The target is a NIPSNAP domain-containing protein from an Actinomycetota bacterium.

Target sequence: MGKRVFVNYYFRVKFGQGVKASKYFEEIKAEALKLGISDVHMGTVEIGSNALSTYFSLIFEDADAFGRQWGGGSEYQVKSADWKALFKRISEEPSQVYERVGADLIYEQ

Starting minibinder sequence: SELSGLSVGERFEKREELIKDYGLSPTEARFALLDLLEVMKDPDATPEVIKAALEEIVKAYQEARKQ

In silico complex, binder last:
């Protein structure tokens, strides 16, 4: 069983936009699972420099699963058009709803 | 350490209240709480204004479920 890969995004949901944000994140989670991601975790950062941001973690079961979807780098270099459309919606369309304030890629130890 | 007038522990308790007593999903409760914390930043907000704001926030999620 290989070590998992986490692709994390951190968002700040704008005041009054929580209903729309909730729907967007549930749709994004459903689409990610349909595209074959192992799991999606979502939560709130409670302490730290990104406190009160929403984190959204795409969980790949191992590096091979990650490599099948991801073309390399930390951006929208993904292999499928469906993935490109999903990440465009995450990053470009939500200027009135939320903004991305961070991202990272983590290998599990 | 504390943001917007609720400690980390108080934030956890409020999210549980929003789920158990108001019927919000965990995701909805997280976002509802963020809006509530923003309302609580206003030094002129009374407990009555804060309670009314909470009810309006919750109502928005309840109405969205019917559609």
């Amino acid at each position: 069983m290989g070590k998992r890969v986490f692709v994390n995004y951190y968002f700040r949901v704008k005041f009054g936009q929580g209903v729309k944000a909730s729907k967007y994140f549930e749709e994004i989670k459903a689409e990610a699972l349909k595209l074959g991601i192992s799991d999606v975790h979502m939560g709130t950062v409670e302490i730290g420099s990104n406190a009160l941001s929403t984190y959204f973690s795409l969980i790949f079961e191992d590096a091979d699963a990650f490599g099948r979807q991801w073309g390399g780098g930390s951006e929208y270099q993904v292999k499928s058009a469906d993935w490109k459309a999903l990440f465009k919606r995450i990053s470009e369309e939500p200027s009135q709803v939320y903004e991305r304030v961070g991202a990272d890629l983590i290998y599990e130890q | 350490s504390e943001l917007s007038g609720l400690s980390v522990g108080e934030r956890f308790e409020k999210r549980e209240e929003l789920i158990k007593d108001y019927g919000l999903s965990p995701t909805e409760a997280r976002f509802a709480l963020l809006d509530l914390l923003e309302v609580m930043k206003d030094p002129d907000a009374t407990p009555e204004v804060i309670k009314a704001a909470l009810e309006e926030i919750v109502k928005a999620y309840q109405e969205a479920r019917k559609q």

All structures and binding outcomes here were predicted by computer, not measured.

## Design 1: positions 3 and 30

We begin with glutamate in place of the binder's Leu3 and isoleucine in place of Arg30. This design came out ahead of the starting one in the prediction. Neither residue at position 3 held a contact. Arg30 had rested against target Gly43, whereas isoleucine brushed Gly43, Thr44 and Thr54. A compact, nonpolar side chain may suit that strand surface, though such light contacts explain little. Both mutations were kept.

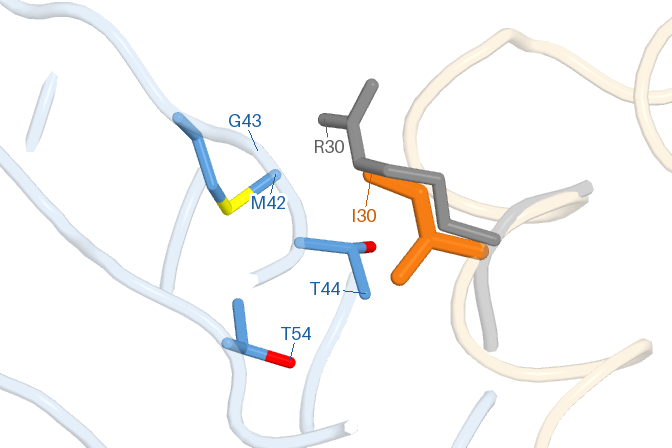
Isoleucine (new, orange) in place of Arg30 (old, gray), with target Met42, Gly43, Thr44 and Thr54 in blue. Dashes in these pictures mark polar contacts in a single prediction; the discussion ignores those that don't recur across predictions.

## Design 2: positions 11 and 31

With leucine in place of Arg11 and tyrosine in place of Phe31, the modelled interaction got weaker, and the pair was dropped. Arg11 had formed a salt bridge and a backbone hydrogen bond with target Glu46, which a leucine side chain cannot do. Phe31 had nestled among target Val13, Gly18, Ala21, Ser22, Phe25 and Thr54, a largely nonpolar pocket where an extra hydroxyl might fit poorly. The new complex could not be placed reliably, so both explanations are tentative.

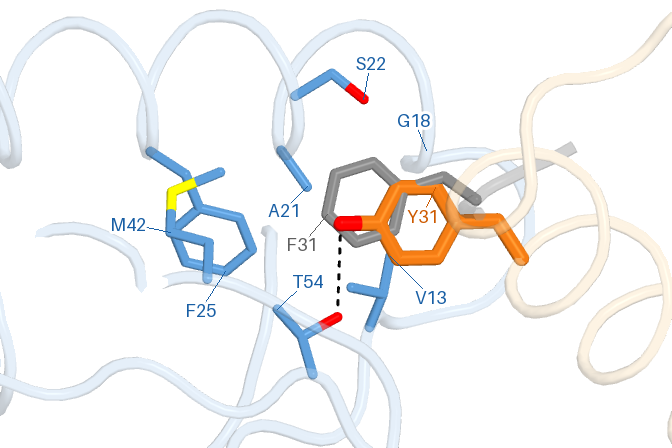
Tyrosine in place of Phe31, with target residues including Val13, Phe25 and Thr54.

## Design 3: positions 28 and 31

Glutamine in place of Glu28 and histidine in place of Phe31 made a design far inferior by the score, and it was set aside. Glu28 had only grazed target Ser22, while Phe31 had filled the pocket. No dependable pose emerged. A smaller, polar ring was plausibly a poor substitute, but glutamine may have contributed.

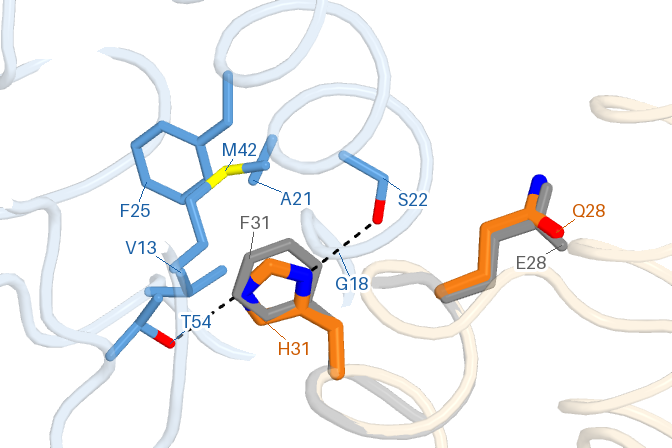
Histidine in place of Phe31 and glutamine in place of Glu28, with target residues including Ser22 and Phe25.

## Design 4: positions 5 and 27

Next came valine in place of Gly5 and leucine in place of Thr27, together expected to enhance affinity. Position 5 stayed off the target. Thr27 had touched target Ser22 and Met42 and hydrogen-bonded to Glu26. Leucine gave up that bond but lay against all of these residues and reached Phe25 too. Extra hydrophobic contact may have outweighed the polar bond. This became the best design so far.

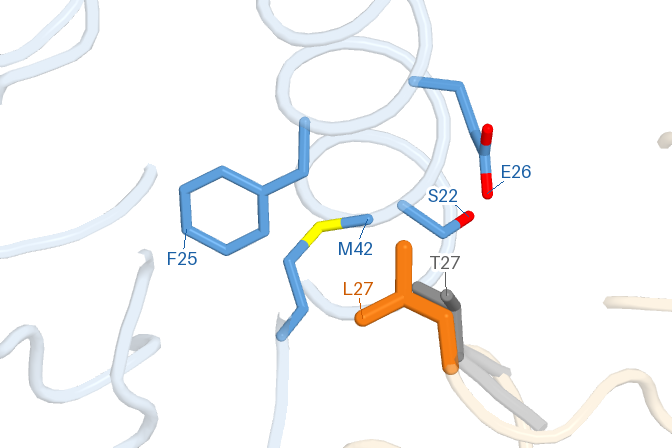
Leucine in place of Thr27, with target Ser22, Phe25, Glu26 and Met42.

## Design 5: positions 2 and 60

Leucine in place of Glu2, with proline in place of Ala60, was superior by the score. Glu2 had made no lasting contact, but leucine settled on target Leu52, and the binder's Glu3 now met target Ala51 and Leu52. Proline, like alanine, only skimmed target Val19, and the binder's Val39 left target Phe15. The gain may have come from the N-terminal loop covering a hydrophobic patch. Both mutations were carried forward.

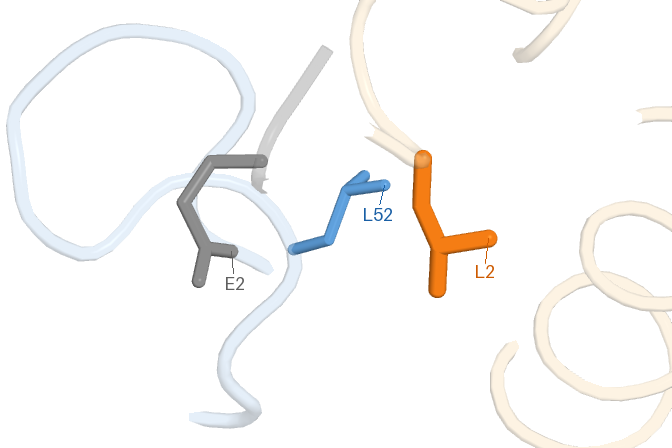
Leucine in place of Glu2 beside target Leu52, with the old binder laid onto the new pose.

## Design 6: positions 28 and 59

Glutamine in place of Glu28 returned, now with arginine in place of Lys59. The design fell far behind in the prediction and was dropped. Position 28 still grazed target Ser22, and position 59 still had no partner. Elsewhere, the binder's Glu3 lost target Ala51 and Leu52, and its Ile30 lost target Thr44. Why such mild mutations had this effect is unclear.

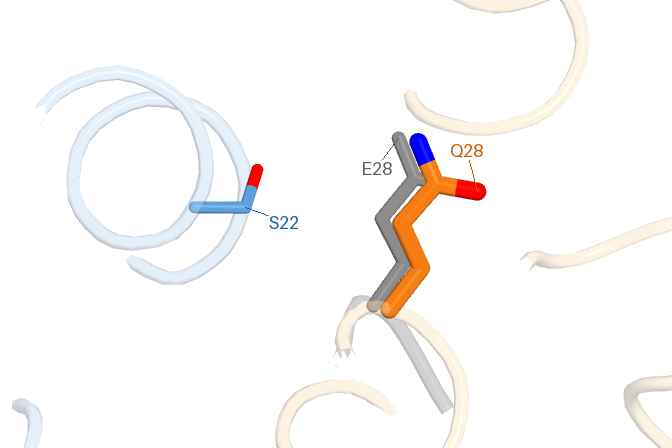
Glutamine in place of Glu28, with target Ser22.

## Design 7: positions 12, 31, 34 and 38

This design had threonine in place of Phe12, methionine in place of Phe31, lysine in place of Leu34 and histidine in place of Glu38. It was expected to be a much weaker binder and was discarded. Methionine stayed in the pocket but missed target Ala21 and Ser22, perhaps filling it less well than a flat ring. Lysine exchanged packing on target Leu52 for hydrogen bonds to that residue's backbone and to Thr54. Position 38 kept target Phe15, and position 12 was unengaged before and after. No single mutation could be blamed.

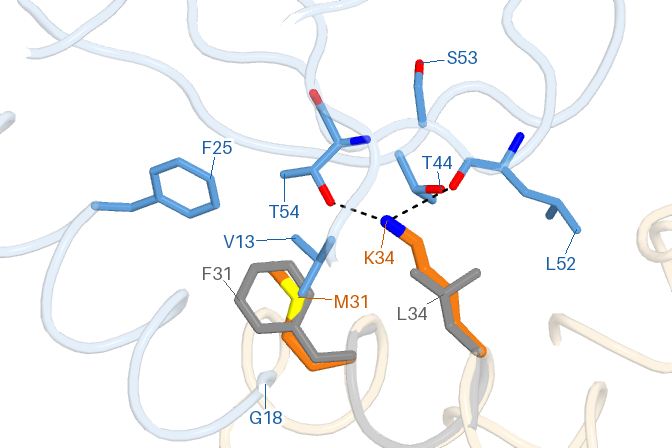
Methionine in place of Phe31 and lysine in place of Leu34, with target residues including Phe25, Leu52 and Thr54.

## Design 8: positions 12 and 19

Lysine in place of Phe12 and threonine in place of Ile19 left predicted affinity about the same. Neither position held the target before or after, which probably explains the tolerance. The best design so far stood.

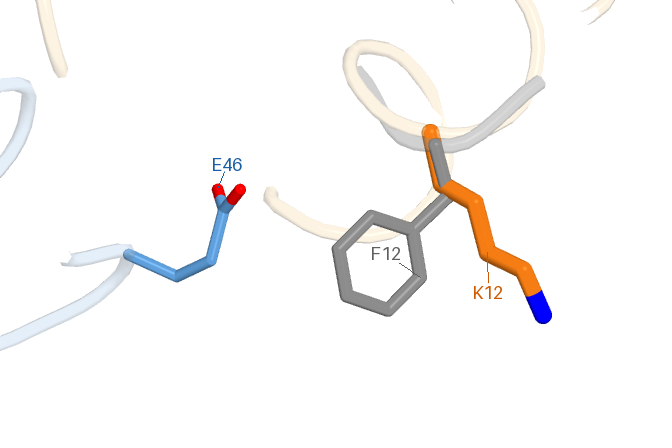
Lysine in place of Phe12, with target Glu46.

## Design 9: positions 14, 34, 49 and 56

With methionine in place of Lys14, asparagine in place of Leu34, serine in place of Val49 and arginine in place of Glu56, the modelled interaction got stronger. Only position 34 touched the target. Leucine had leaned on target Leu52, whereas asparagine hydrogen-bonded to its backbone, something a short amide is well suited to do. The binder's Val39 also regained target Phe15. The new bond may have helped, although lysine had made one in a design that fared poorly. All four mutations were kept.

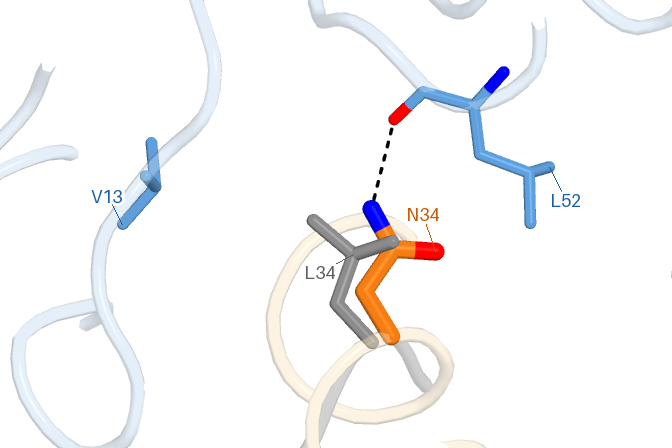
Asparagine in place of Leu34, with target Val13 and Leu52.

## Design 10: positions 18 and 41

Methionine in place of Leu18 and alanine in place of Lys41 came out roughly level in the prediction. Both positions remained out of contact, and the binder's Leu37 settled against target Leu52 without evident benefit. Neither mutation was kept.

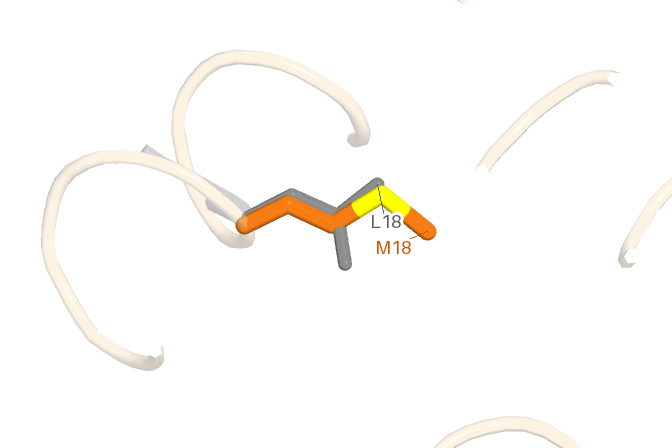
Methionine in place of Leu18, with no target residue close enough to draw.

## Design 11: positions 30 and 34

Arginine in place of Ile30 and leucine in place of Asn34 restored two starting residues, and were expected to reduce affinity sharply. Arginine kept target Gly43 and traded packing on Thr44 for a hydrogen bond. Leucine rested on target Leu52 again, without the backbone bond. This supported Ile30 and Asn34 as a pair, without separating their contributions, and both stayed.

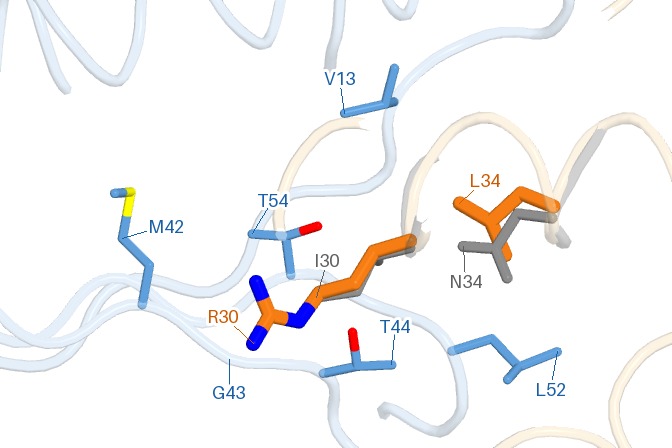
Arginine in place of Ile30 and leucine in place of Asn34, with target residues including Gly43, Thr44 and Leu52.

## Design 12: positions 37 and 61

A design with glutamine in place of Leu37 and leucine in place of Tyr61 was far inferior by the score and was rejected. Position 37 still skimmed target Leu52. Leucine, like tyrosine, covered target Gly18 and Val19, and the binder's Ala64 gained Val19. However, the binder's Glu3 lost its contacts and Arg11 lost its bond to the backbone of target Glu46. A smaller side chain at position 61 may have let the binder shift.

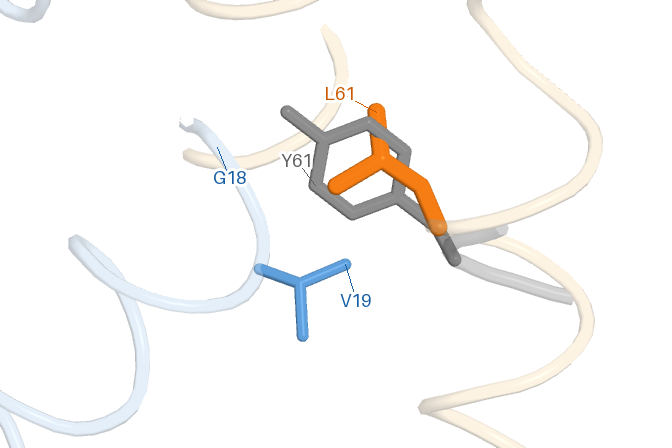
Leucine in place of Tyr61, with target Gly18 and Val19.

## Design 13: positions 31 and 61

With methionine in place of Phe31 and glutamate in place of Tyr61, the modelled interaction got much weaker, and neither was kept. Both aromatic rings had lain against the target helix bearing Gly18. Losing them together probably removed important packing, though the resulting pose was too uncertain to read.

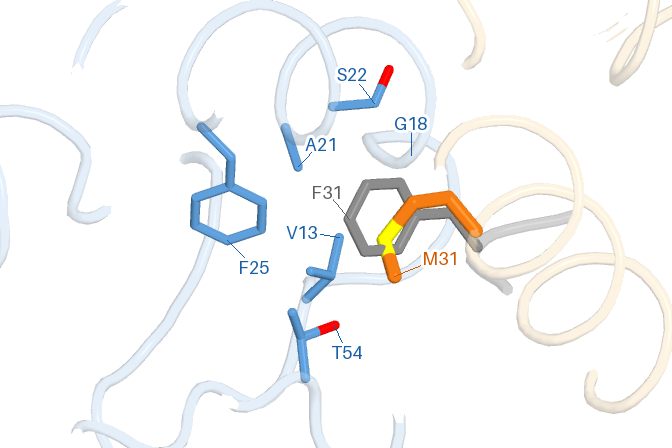
Methionine in place of Phe31, with target residues including Gly18, Ala21, Ser22 and Phe25.

## Design 14: positions 15 and 30

Methionine in place of Arg15 and valine in place of Ile30 came out far behind in the prediction. Uncharged methionine lost the salt bridge to target Glu46, and the binder's Arg11 lost its backbone bond there. Valine, shorter than isoleucine, left target Gly43 and only brushed Thr44 and Thr54. The binder's Ser4 gained target Leu52 while Glu3 came away. Both charge pairing and packing seemed to suffer, and the mutations were dropped.

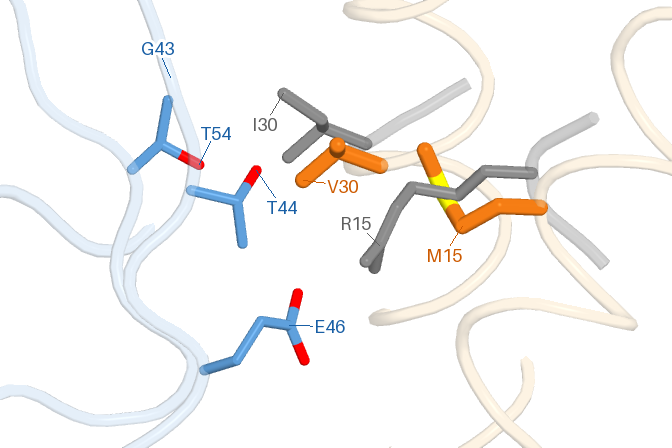
Valine in place of Ile30 and methionine in place of Arg15, with target Gly43, Thr44, Glu46 and Thr54.

## Design 15: positions 39 and 61

Leucine in place of Val39 and serine in place of Tyr61 gave what was expected to be a weaker binder. Position 39 kept target Phe15, which the binder's Ile57 now touched too. Serine retained target Val19 but lost Gly18, suggesting that it was too small to cover the surface a glycine leaves open. The best design so far was unchanged.

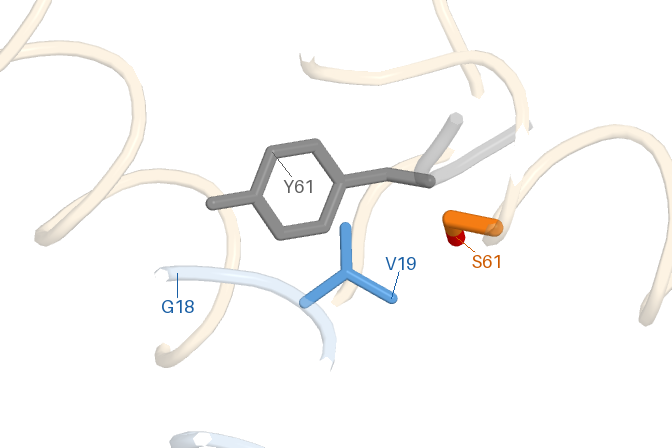
Serine in place of Tyr61, with target Gly18 and Val19.

## Design 16: positions 34 and 35

Tyrosine in place of Asn34 and isoleucine in place of Asp35 were expected to reduce affinity greatly and were discarded. Asn34 had bonded to the backbone of target Leu52, while Asp35 had touched target Phe15 and bonded to the backbone of Gly16. Bulkier, greasier side chains presumably could not reproduce those bonds, but no trustworthy pose was obtained.

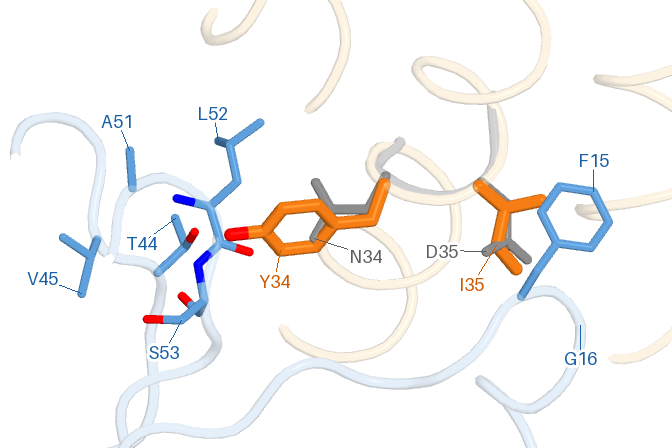
Isoleucine in place of Asp35 and tyrosine in place of Asn34, laid onto the earlier pose, with target residues including Phe15, Gly16 and Leu52.

## Design 17: positions 2 and 15

With phenylalanine in place of Leu2 and tyrosine in place of Arg15, the design was far inferior by the score. Phenylalanine kept target Leu52 and added Ala51, but the binder's Glu3 lost both. Tyrosine lay against target Glu46 and hydrogen-bonded to it, replacing the salt bridge. As with methionine, the missing positive charge may have mattered. Neither mutation was kept.

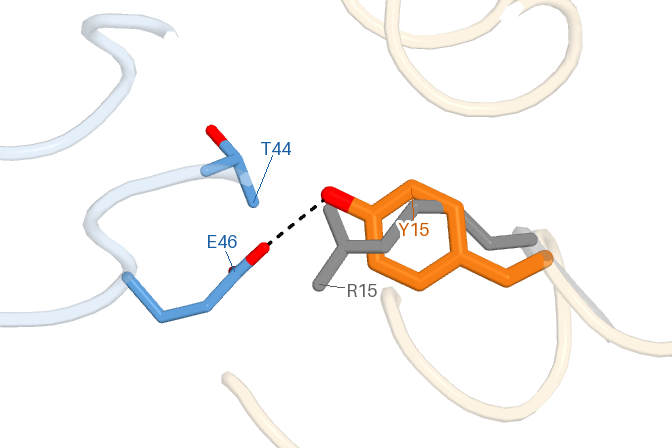
Tyrosine in place of Arg15, with target Thr44 and Glu46.

## Design 18: positions 11 and 61

Serine in place of Arg11 and threonine in place of Tyr61 made the modelled interaction much weaker, and were dropped. Arg11 had held target Glu46 and Leu52, and Tyr61 had covered target Gly18 and Val19. The short replacements probably lacked the reach, and serine the charge, although the pose was too doubtful to confirm this.

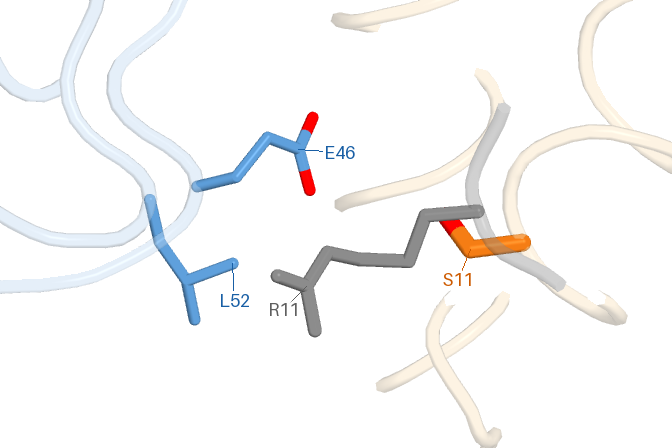
Serine in place of Arg11, with target Glu46 and Leu52.

## The resulting binder

Design 9 was the best overall, far ahead of the start in the prediction and with a confidently modelled interface.

Final sequence: SLESVLSVGERFEMREELIKDYGLSPLEAIFALNDLLEVMKDPDATPESIKAALERIVKPYQEARKQ

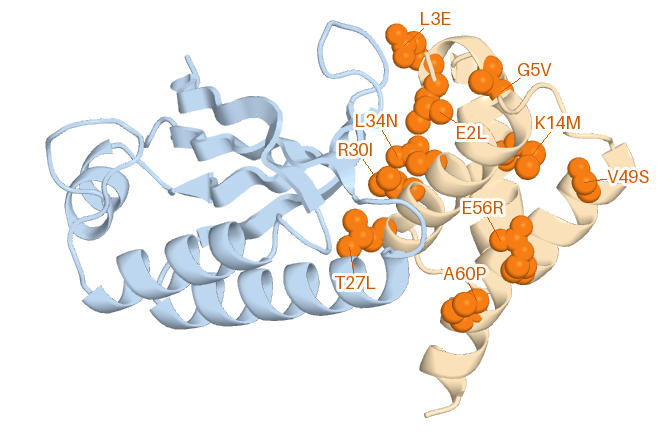
The final complex, with the target pale blue, the binder pale orange and side chains that differ from the start as orange spheres.

So what did this target want? Mutations always came in groups, so preferences at single positions remain inferences. The predictions favored the binder's Phe31 in the pocket around target Val13 and Phe25, flanked by hydrophobic Leu27 and Ile30, with the large ring of Tyr61 over target Gly18 and Val19. They favored positive charge from the binder's Arg11 and Arg15 at target Glu46, and short polar side chains, Asn34 and Asp35, bonding to the target backbone at Leu52 and Gly16. Around the edges, the binder's Leu2 and Glu3 covered target Leu52, Val8 met target Ile47, and Glu38 and Val39 met target Phe15.

The predictions argued against replacing Phe31, shrinking Tyr61, removing either arginine's charge, putting bulky hydrophobic residues at positions 34 and 35, or dislodging the binder's N-terminal loop.